Side-chain replacements in an antibody Fv against a Drosophila FKBP domain

The target is the FKBP-type PPIase domain of the 39 kDa FK506-binding nuclear protein of Drosophila melanogaster.

Target sequence: GKRVSVYYIGRLQSNNKTFDSLLKGKPFKFALGGGEVIKGWDVGVAGMKVGGKRVITCPPHMAYGARGAPPKIGPNSTLVFEVELKAVH

Starting Fv, with VH and VL each numbered sequentially: VH: QVQLVQSGAEVKKPGASVKVSCKASGYNIISDAINWMRQAPGQGLEWMGWIDVKLREITYADKFQGRVTFTLDTSISTAYMELSRLRSDDTAVYYCARDNEDSPVDGFDYWGQGTLVTVSS VL: DVVMTQSPLSLPVTLGQPASISCRSSQSLFRIIRGTELHWYLQKPGQSPQLLIYLVSKRASGVPDRFSGSGSGTDFTLKISRVEAEDVGVYYCMQDTFEPSTFGQGTKLEIK

Structure prediction before any mutation:
Amino acid sequence: GKRVSVYYIGRLQSNNKTFDSLLKGKPFKFALGGGEVIKGWDVGVAGMKVGGKRVITCPPHMAYGARGAPPKIGPNSTLVFEVELKAVH
Amino acid sequence: QVQLVQSGAEVKKPGASVKVSCKASGYNIISDAINWMRQAPGQGLEWMGWIDVKLREITYADKFQGRVTFTLDTSISTAYMELSRLRSDDTAVYYCARDNEDSPVDGFDYWGQGTLVTVSS
Amino acid sequence: DVVMTQSPLSLPVTLGQPASISCRSSQSLFRIIRGTELHWYLQKPGQSPQLLIYLVSKRASGVPDRFSGSGSGTDFTLKISRVEAEDVGVYYCMQDTFEPSTFGQGTKLEIK
Repeated sequence: GKRVSVYYIGRLQSNNKTFDSLLKGKPFKFALGGGEVIKGWDVGVAGMKVGGKRVITCPPHMAYGARGAPPKIGPNSTLVFEVELKAVH
Repeated sequence: QVQLVQSGAEVKKPGASVKVSCKASGYNIISDAINWMRQAPGQGLEWMGWIDVKLREITYADKFQGRVTFTLDTSISTAYMELSRLRSDDTAVYYCARDNEDSPVDGFDYWGQGTLVTVSS
Repeated sequence: DVVMTQSPLSLPVTLGQPASISCRSSQSLFRIIRGTELHWYLQKPGQSPQLLIYLVSKRASGVPDRFSGSGSGTDFTLKISRVEAEDVGVYYCMQDTFEPSTFGQGTKLEIK
């Protein structure tokens, strides 16, 4: 339920291409477990400690499904994230 | 009753430095980021950078890198922006603003009243 | 850096009439994870800016429902359904999707 701040790298599992990264500057913040992010993140970030890093593999049903997120994420894509927890608020 | 109160107007000569204070009340200053902006006379807003003590992050916009320093004194709930080697085109109103980290509101939700810095020979 | 371009720069409006302000970015403000961090501020005469709309379409606390924001990608709009005297000032869009944060040039709304 708390808000968290993260850095991350997201890649397509199929070809390992990076579709987005945030490694410096203002981190991304969201309410953990609040549905503000894809389901794979709400599940995969839970229980992390500040300063921790975790690799989260999100199958399509925990990510963007059959629709994808064009142009960089096609239908039924499995996504691999490395997430660093920077703060809990 | 969050409030950011800035120090008063300053007149400086080229080459000098200025240090603007921004005192926070109504919340814990270490909980949120402080952003600094400026607005030259008759012009729009320009972001100068930010400081967040909890994240241990400071970023200076490239234009100001090497000339600006952000600090924070938690004992008196005050953020500071110091700009050195002043030039006439640094004449502006300088603002501090809060970026709230622990609510779903985003953007700069509270701003200081502004500090006019005039640089003239 | 992302360039934010507002139009019009000057907007005279009759009281009670609608107003619309456009904000265009030099690149899409959508990021797959972060979303779109596009905000609007109002700077009333002699005052510091105040947050009006955040995250494209969400009204800040105390902002009347006659203000609305919309848009996606590179094109964003602030609308005032019926302009009141207290709405006079300069409106700025700002993007925070990418660092550095950047502002549009401002749109001065005046009552004619």

None of these binders has been made or tested, so all structures and binding effects are predictions.

The first candidate, VL Arg31Tyr with VL Ile32Pro, is predicted to make little difference to binding. Tyrosine rests against target Asp20 but gives up arginine's salt bridge to it and hydrogen bond to the target Ser21 backbone. Proline keeps contact with target Tyr64 and Ile73, and new hydrogen bonds from neighbouring residues may offset the losses. The starting design remains the current lead.

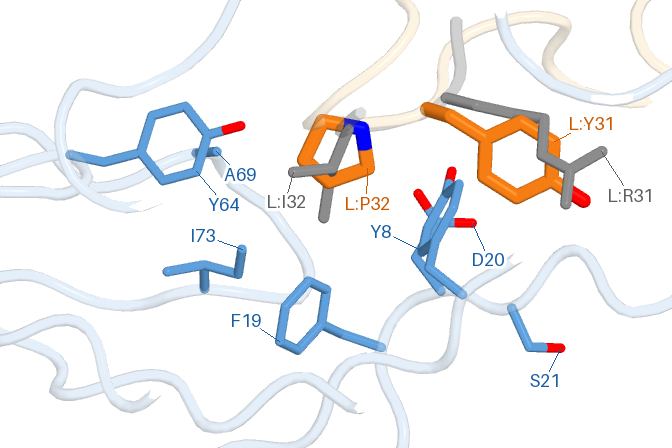
VL Arg31Tyr and Ile32Pro near target Asp20, Tyr64 and Ile73, with old side chains gray, new ones orange and target residues blue. Each close-up shows one of several predicted models, with close polar atoms joined by dashes; the discussion ignores those that don't recur across predictions.

With VH Lys54Ser and VH Asp102Ser, the binder is modelled to grip about as well as before. VH Ser54 loses lysine's hydrogen bond to the target Val88 backbone, and VH Ser102 only grazes target His89, where aspartate rested. These contacts seem to contribute little, unless the two effects cancel. Neither replacement is kept.

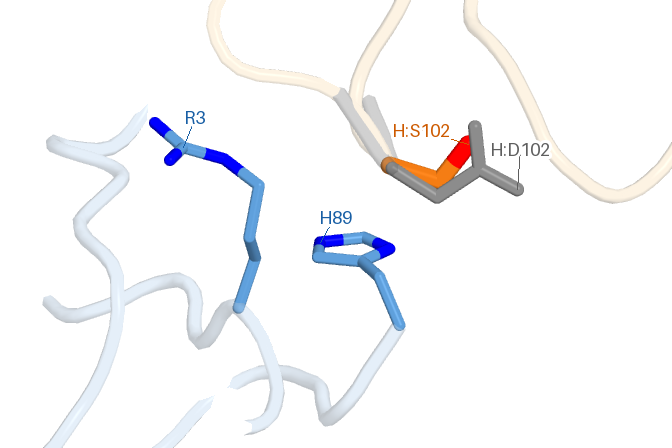
VH Asp102Ser beside target Arg3 and His89.

VH Asp99Ser together with VH Ser103Asp is expected to lower affinity. VH Asp99 forms salt bridges with target Lys26 and Lys29, whereas serine makes no steady contact. The new aspartate only brushes target Arg3 and Lys29, and a backbone hydrogen bond to that arginine disappears. Net charge is unchanged, which suggests that the placement of the acid matters.

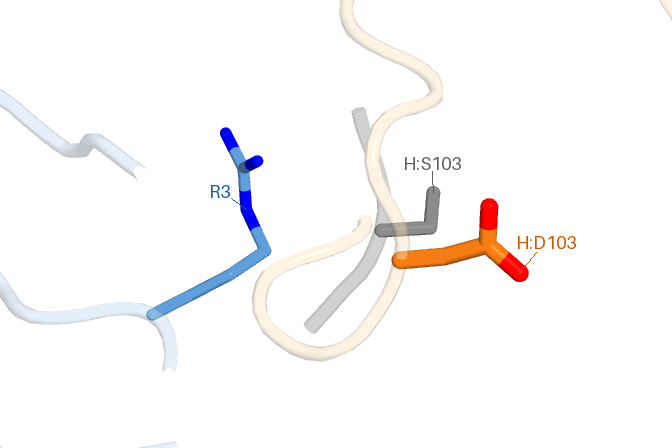
VH Ser103Asp beside target Arg3.

If VH Leu55Tyr is applied, predicted binding goes down. Leucine in CDR-H2 lies against target Pro27, Lys86 and Ala87. Tyrosine retains only the alanine contact, although it adds a hydrogen bond to the target Val88 backbone. The long, flat side chain probably fits this surface less well than a branched one, and leucine stays.

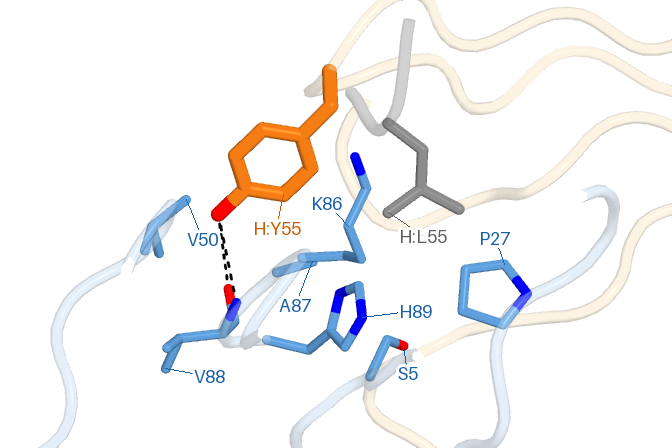
VH Leu55Tyr among target Pro27, Lys86, Ala87 and Val88.

VH Asp102Ala amounts to a slight predicted gain for binding. Aspartate in CDR-H3 leans on target His89, while alanine hardly reaches the target, and nearby VH Pro104 now settles against target Arg3. Any benefit may therefore come from how the loop sits. This candidate becomes the current lead.

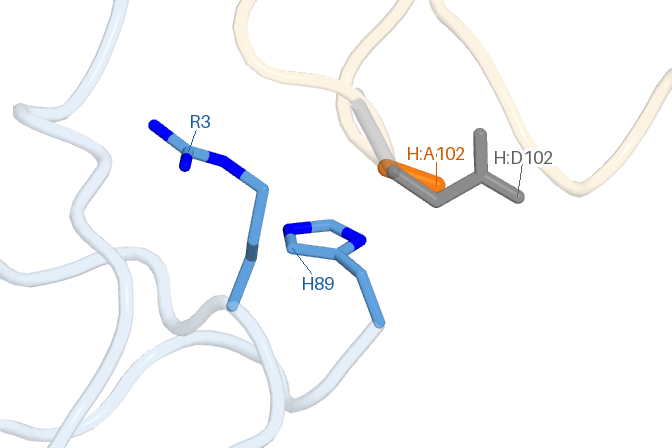
VH Asp102Ala near target Arg3 and His89.

With VH Ala102Gln and VL Ile32Met, the binder is predicted to hold the target less well than the current lead does. Glutamine restores contact with target His89, but VH Pro104 leaves target Arg3. Methionine keeps target Phe19 and Ile73 and reaches Ala69, trading packing against Tyr64 for a backbone hydrogen bond. Both side chains are flexible and may be costly to order, but neither can be blamed alone.

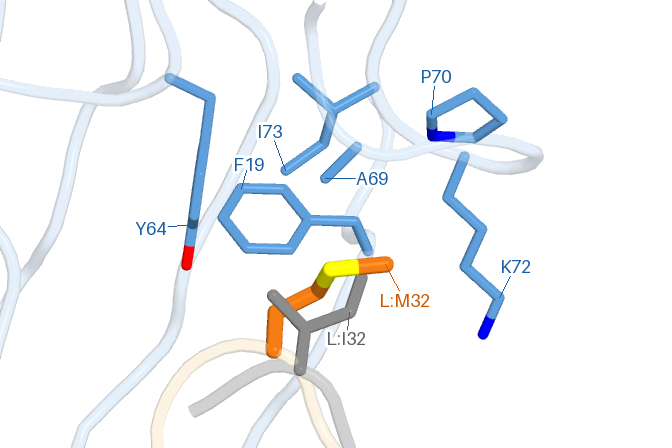
VL Ile32Met among target Phe19, Tyr64, Ala69 and Ile73.

The pair VH Pro104Trp and VL Glu99Lys is expected to lower affinity sharply. Tryptophan keeps proline's contact with target Arg3 and adds Ala31 and Glu36, so the contacts do not readily explain the loss. Removing proline may loosen CDR-H3, and the new lysine, although scarcely in contact, brings positive charge near target Lys26.

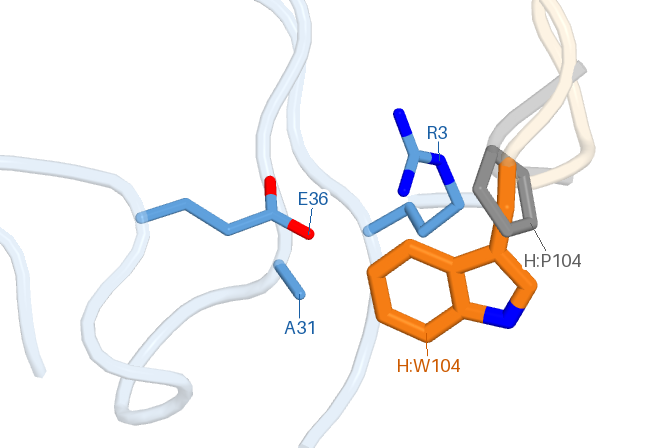
VH Pro104Trp beside target Arg3, Ala31 and Glu36.

If VH Trp50Gln and VL Ile33Ser are introduced, computed binding falls steeply. VL Ile33 occupies an aromatic pocket formed by target Tyr8, Phe28, Trp41 and Phe81, and the small, polar serine reaches neither phenylalanine. Glutamine keeps tryptophan's contact with target Lys26 but loses Gly25. Both replacements remove nonpolar surface, a likely cause of the decline.

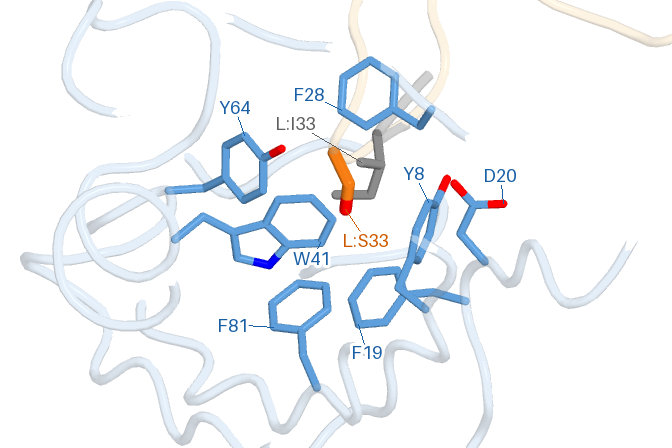
VL Ile33Ser among target Tyr8, Phe28, Trp41 and Phe81.

Combining VH Lys54Asn with VL Ile33Met is a predicted loss for binding. Asparagine gives up the hydrogen bond to the target Val88 backbone. Methionine meets the same aromatic residues as isoleucine and also target Val37 and Ile38, so more contacts need not make a better design. Since an earlier candidate tolerates losing VH Lys54, the pocket may prefer isoleucine's stiffer shape, though the pair cannot establish this.

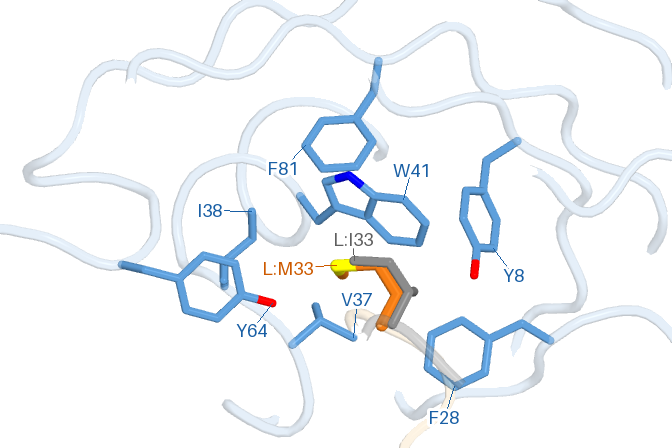
VL Ile33Met with target Tyr8, Phe28, Val37, Ile38, Trp41 and Phe81.

With VH Ser31Asn and VL Arg31Ser, the binder is modelled to grip the target better. Asparagine in CDR-H1 forms a hydrogen bond to target His89 from a position that had no steady contact. In CDR-L1, serine exchanges arginine's bonds to target Asp20 and Ser21 for hydrogen bonds to Tyr8 and Asp20. VL Ile32 and Ile33 also engage that aspartate, suggesting that a smaller residue lets the loop sit closer. Both replacements enter the current lead.

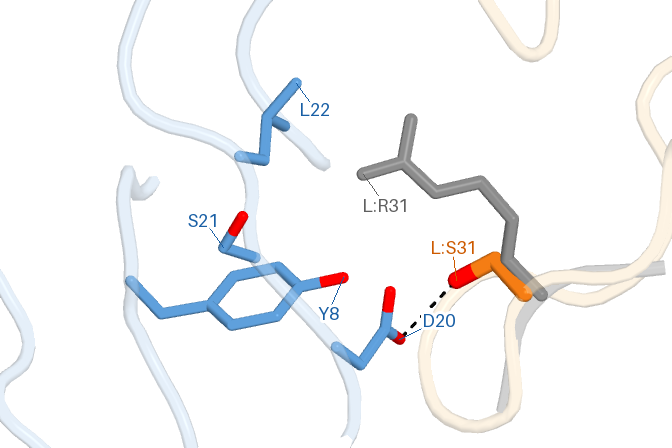
VL Arg31Ser near target Tyr8, Asp20 and Ser21.

VH Glu101Met with VL Ser31Pro is expected to reduce affinity. Methionine retains contact with target His89 and extends across Lys26, Pro27 and Lys29, but removes an acid near these lysines. Proline cannot make serine's hydrogen bonds to target Tyr8 and Asp20, and the backbone bond from VL Ile32 to that aspartate also goes. The polar losses plausibly outweigh the added packing.

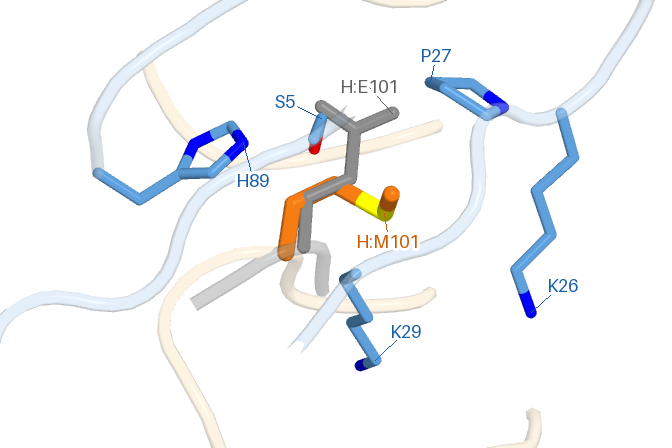
VH Glu101Met among target Lys26, Pro27, Lys29 and His89.

If VH Asp106Glu and VL Glu37Tyr are applied, predicted binding rises slightly. Aspartate pairs with target Lys26, while glutamate, longer by one methylene, reaches Lys29 as well. Tyrosine surrenders a salt bridge to target Lys26 and only skims the surface, which may be affordable because other acids still surround that lysine. Both replacements are carried forward.

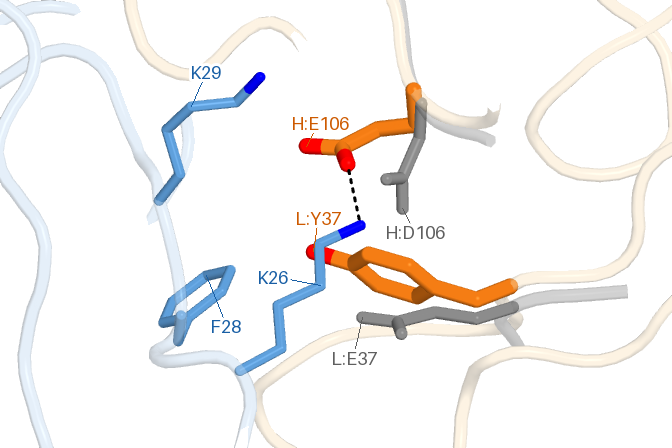
VH Asp106Glu and VL Glu37Tyr around target Lys26, Phe28 and Lys29.

VH Ser103Thr with VL Ser31Glu counts as a loss for modelled binding. Threonine preserves the backbone hydrogen bond to target Lys29. Glutamate, however, puts a negative charge beside target Asp20, where serine made a hydrogen bond, and VL Ile32 loses its backbone bond there. Repulsion is the likelier explanation, and the current lead stands.

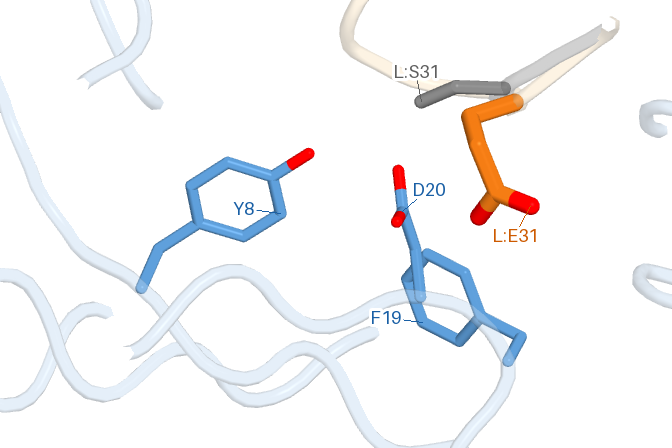
VL Ser31Glu beside target Tyr8, Phe19 and Asp20.

With VH Ala33Ile, the binder is predicted to hold the target more tightly. Alanine makes no steady contact, whereas isoleucine reaches target Lys26, whose methylene groups offer nonpolar surface below the charged tip. Hydrogen bonds also appear from VH Lys54 to target His89 and from VH Glu101 to target Ser5. As the only replacement, it earns the credit and joins the current lead.

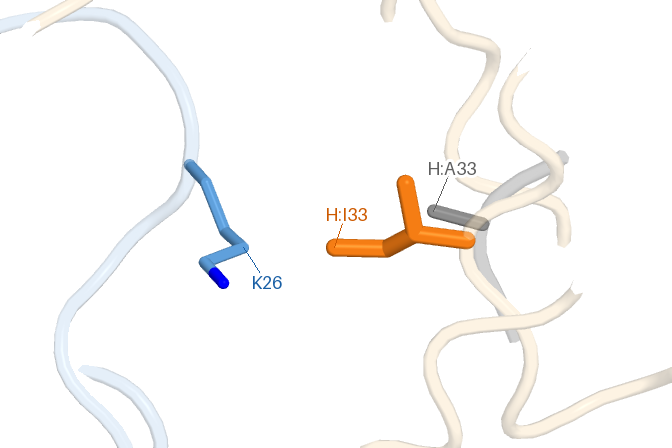
VH Ala33Ile beside target Lys26.

VH Asp99Gln combined with VL Ile33Asn is expected to lower affinity greatly. The modelled complex is too uncertain for new contacts to be read. The old ones suggest two causes: glutamine lacks the charge that paired with target Lys26 and Lys29, and asparagine offers a polar amide to the aromatic pocket.

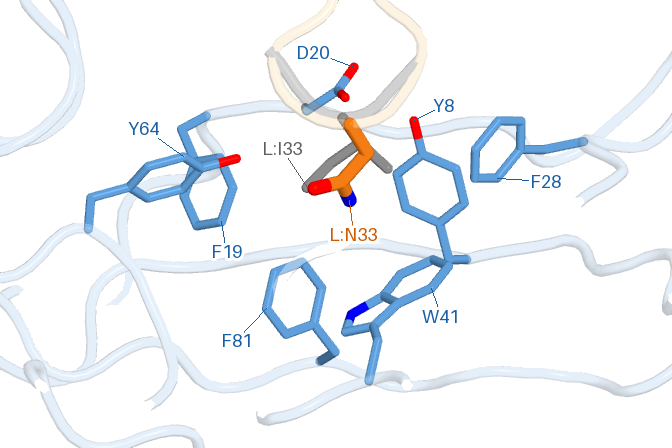
VL Ile33Asn with target Tyr8, Phe28, Trp41 and Phe81.

If VH Lys54Glu and VL Ile33Arg are introduced, predicted binding drops far below that of the current lead. Glutamate loses the hydrogen bonds to target Val88 and His89. Arginine gains one to target Tyr64 but gives up packing against Phe19, Asp20 and Phe28. Burying its charge in the pocket is probably costly, although both replacements may contribute.

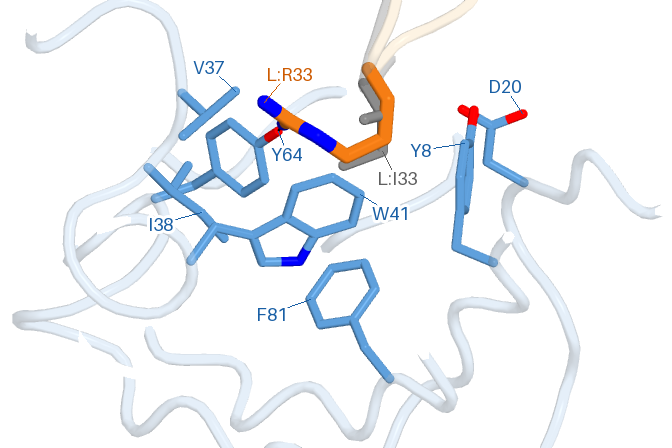
VL Ile33Arg among target Tyr8, Asp20, Trp41, Tyr64 and Phe81.

The best design overall carries VH Ser31Asn, Ala33Ile, Asp102Ala and Asp106Glu, with VL Arg31Ser and Glu37Tyr. It is predicted to bind far better than the starting Fv, and its interface is modelled with confidence.

Final sequence: VH: QVQLVQSGAEVKKPGASVKVSCKASGYNIINDIINWMRQAPGQGLEWMGWIDVKLREITYADKFQGRVTFTLDTSISTAYMELSRLRSDDTAVYYCARDNEASPVEGFDYWGQGTLVTVSS VL: DVVMTQSPLSLPVTLGQPASISCRSSQSLFSIIRGTYLHWYLQKPGQSPQLLIYLVSKRASGVPDRFSGSGSGTDFTLKISRVEAEDVGVYYCMQDTFEPSTFGQGTKLEIK

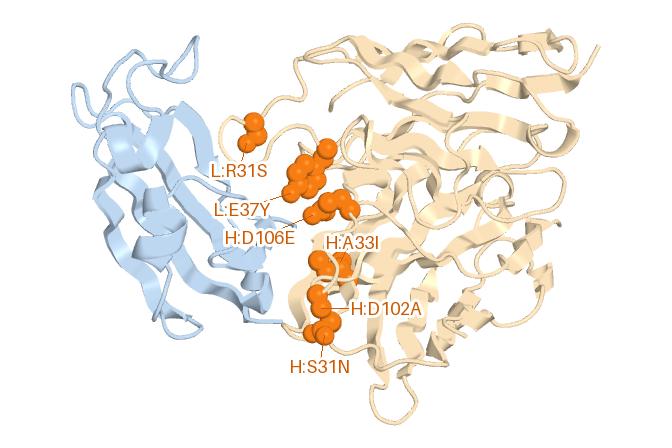
The final complex, with the target pale blue, the binder pale orange and side chains that differ from the start as orange spheres.

The predictions favor a binder that combines nonpolar packing from CDR-L1 with well-placed acids. Isoleucine suits VL position 33, in the pocket of target Tyr8, Phe28, Trp41 and Phe81, while VL Ile32 covers target Phe19, Tyr64 and Ile73. A small hydrogen-bond donor appears to suit VL position 31, beside target Asp20. VH Asp99 and Glu106 pair with target Lys26 and Lys29, and the first of these lysines also takes a salt bridge from VL Asp96 and nonpolar packing from VH Ile33 and Trp50. Leucine is preferred to tyrosine at VH position 55, and alanine slightly to aspartate at VH position 102.

The changes to avoid, inferred mostly from paired replacements, are polar, charged or more flexible side chains at VL position 33, an acid or proline at VL position 31, and loss of the acid at VH position 99. The predictions also advise caution in replacing VH Trp50 or Pro104, or in adding positive charge near target Lys26.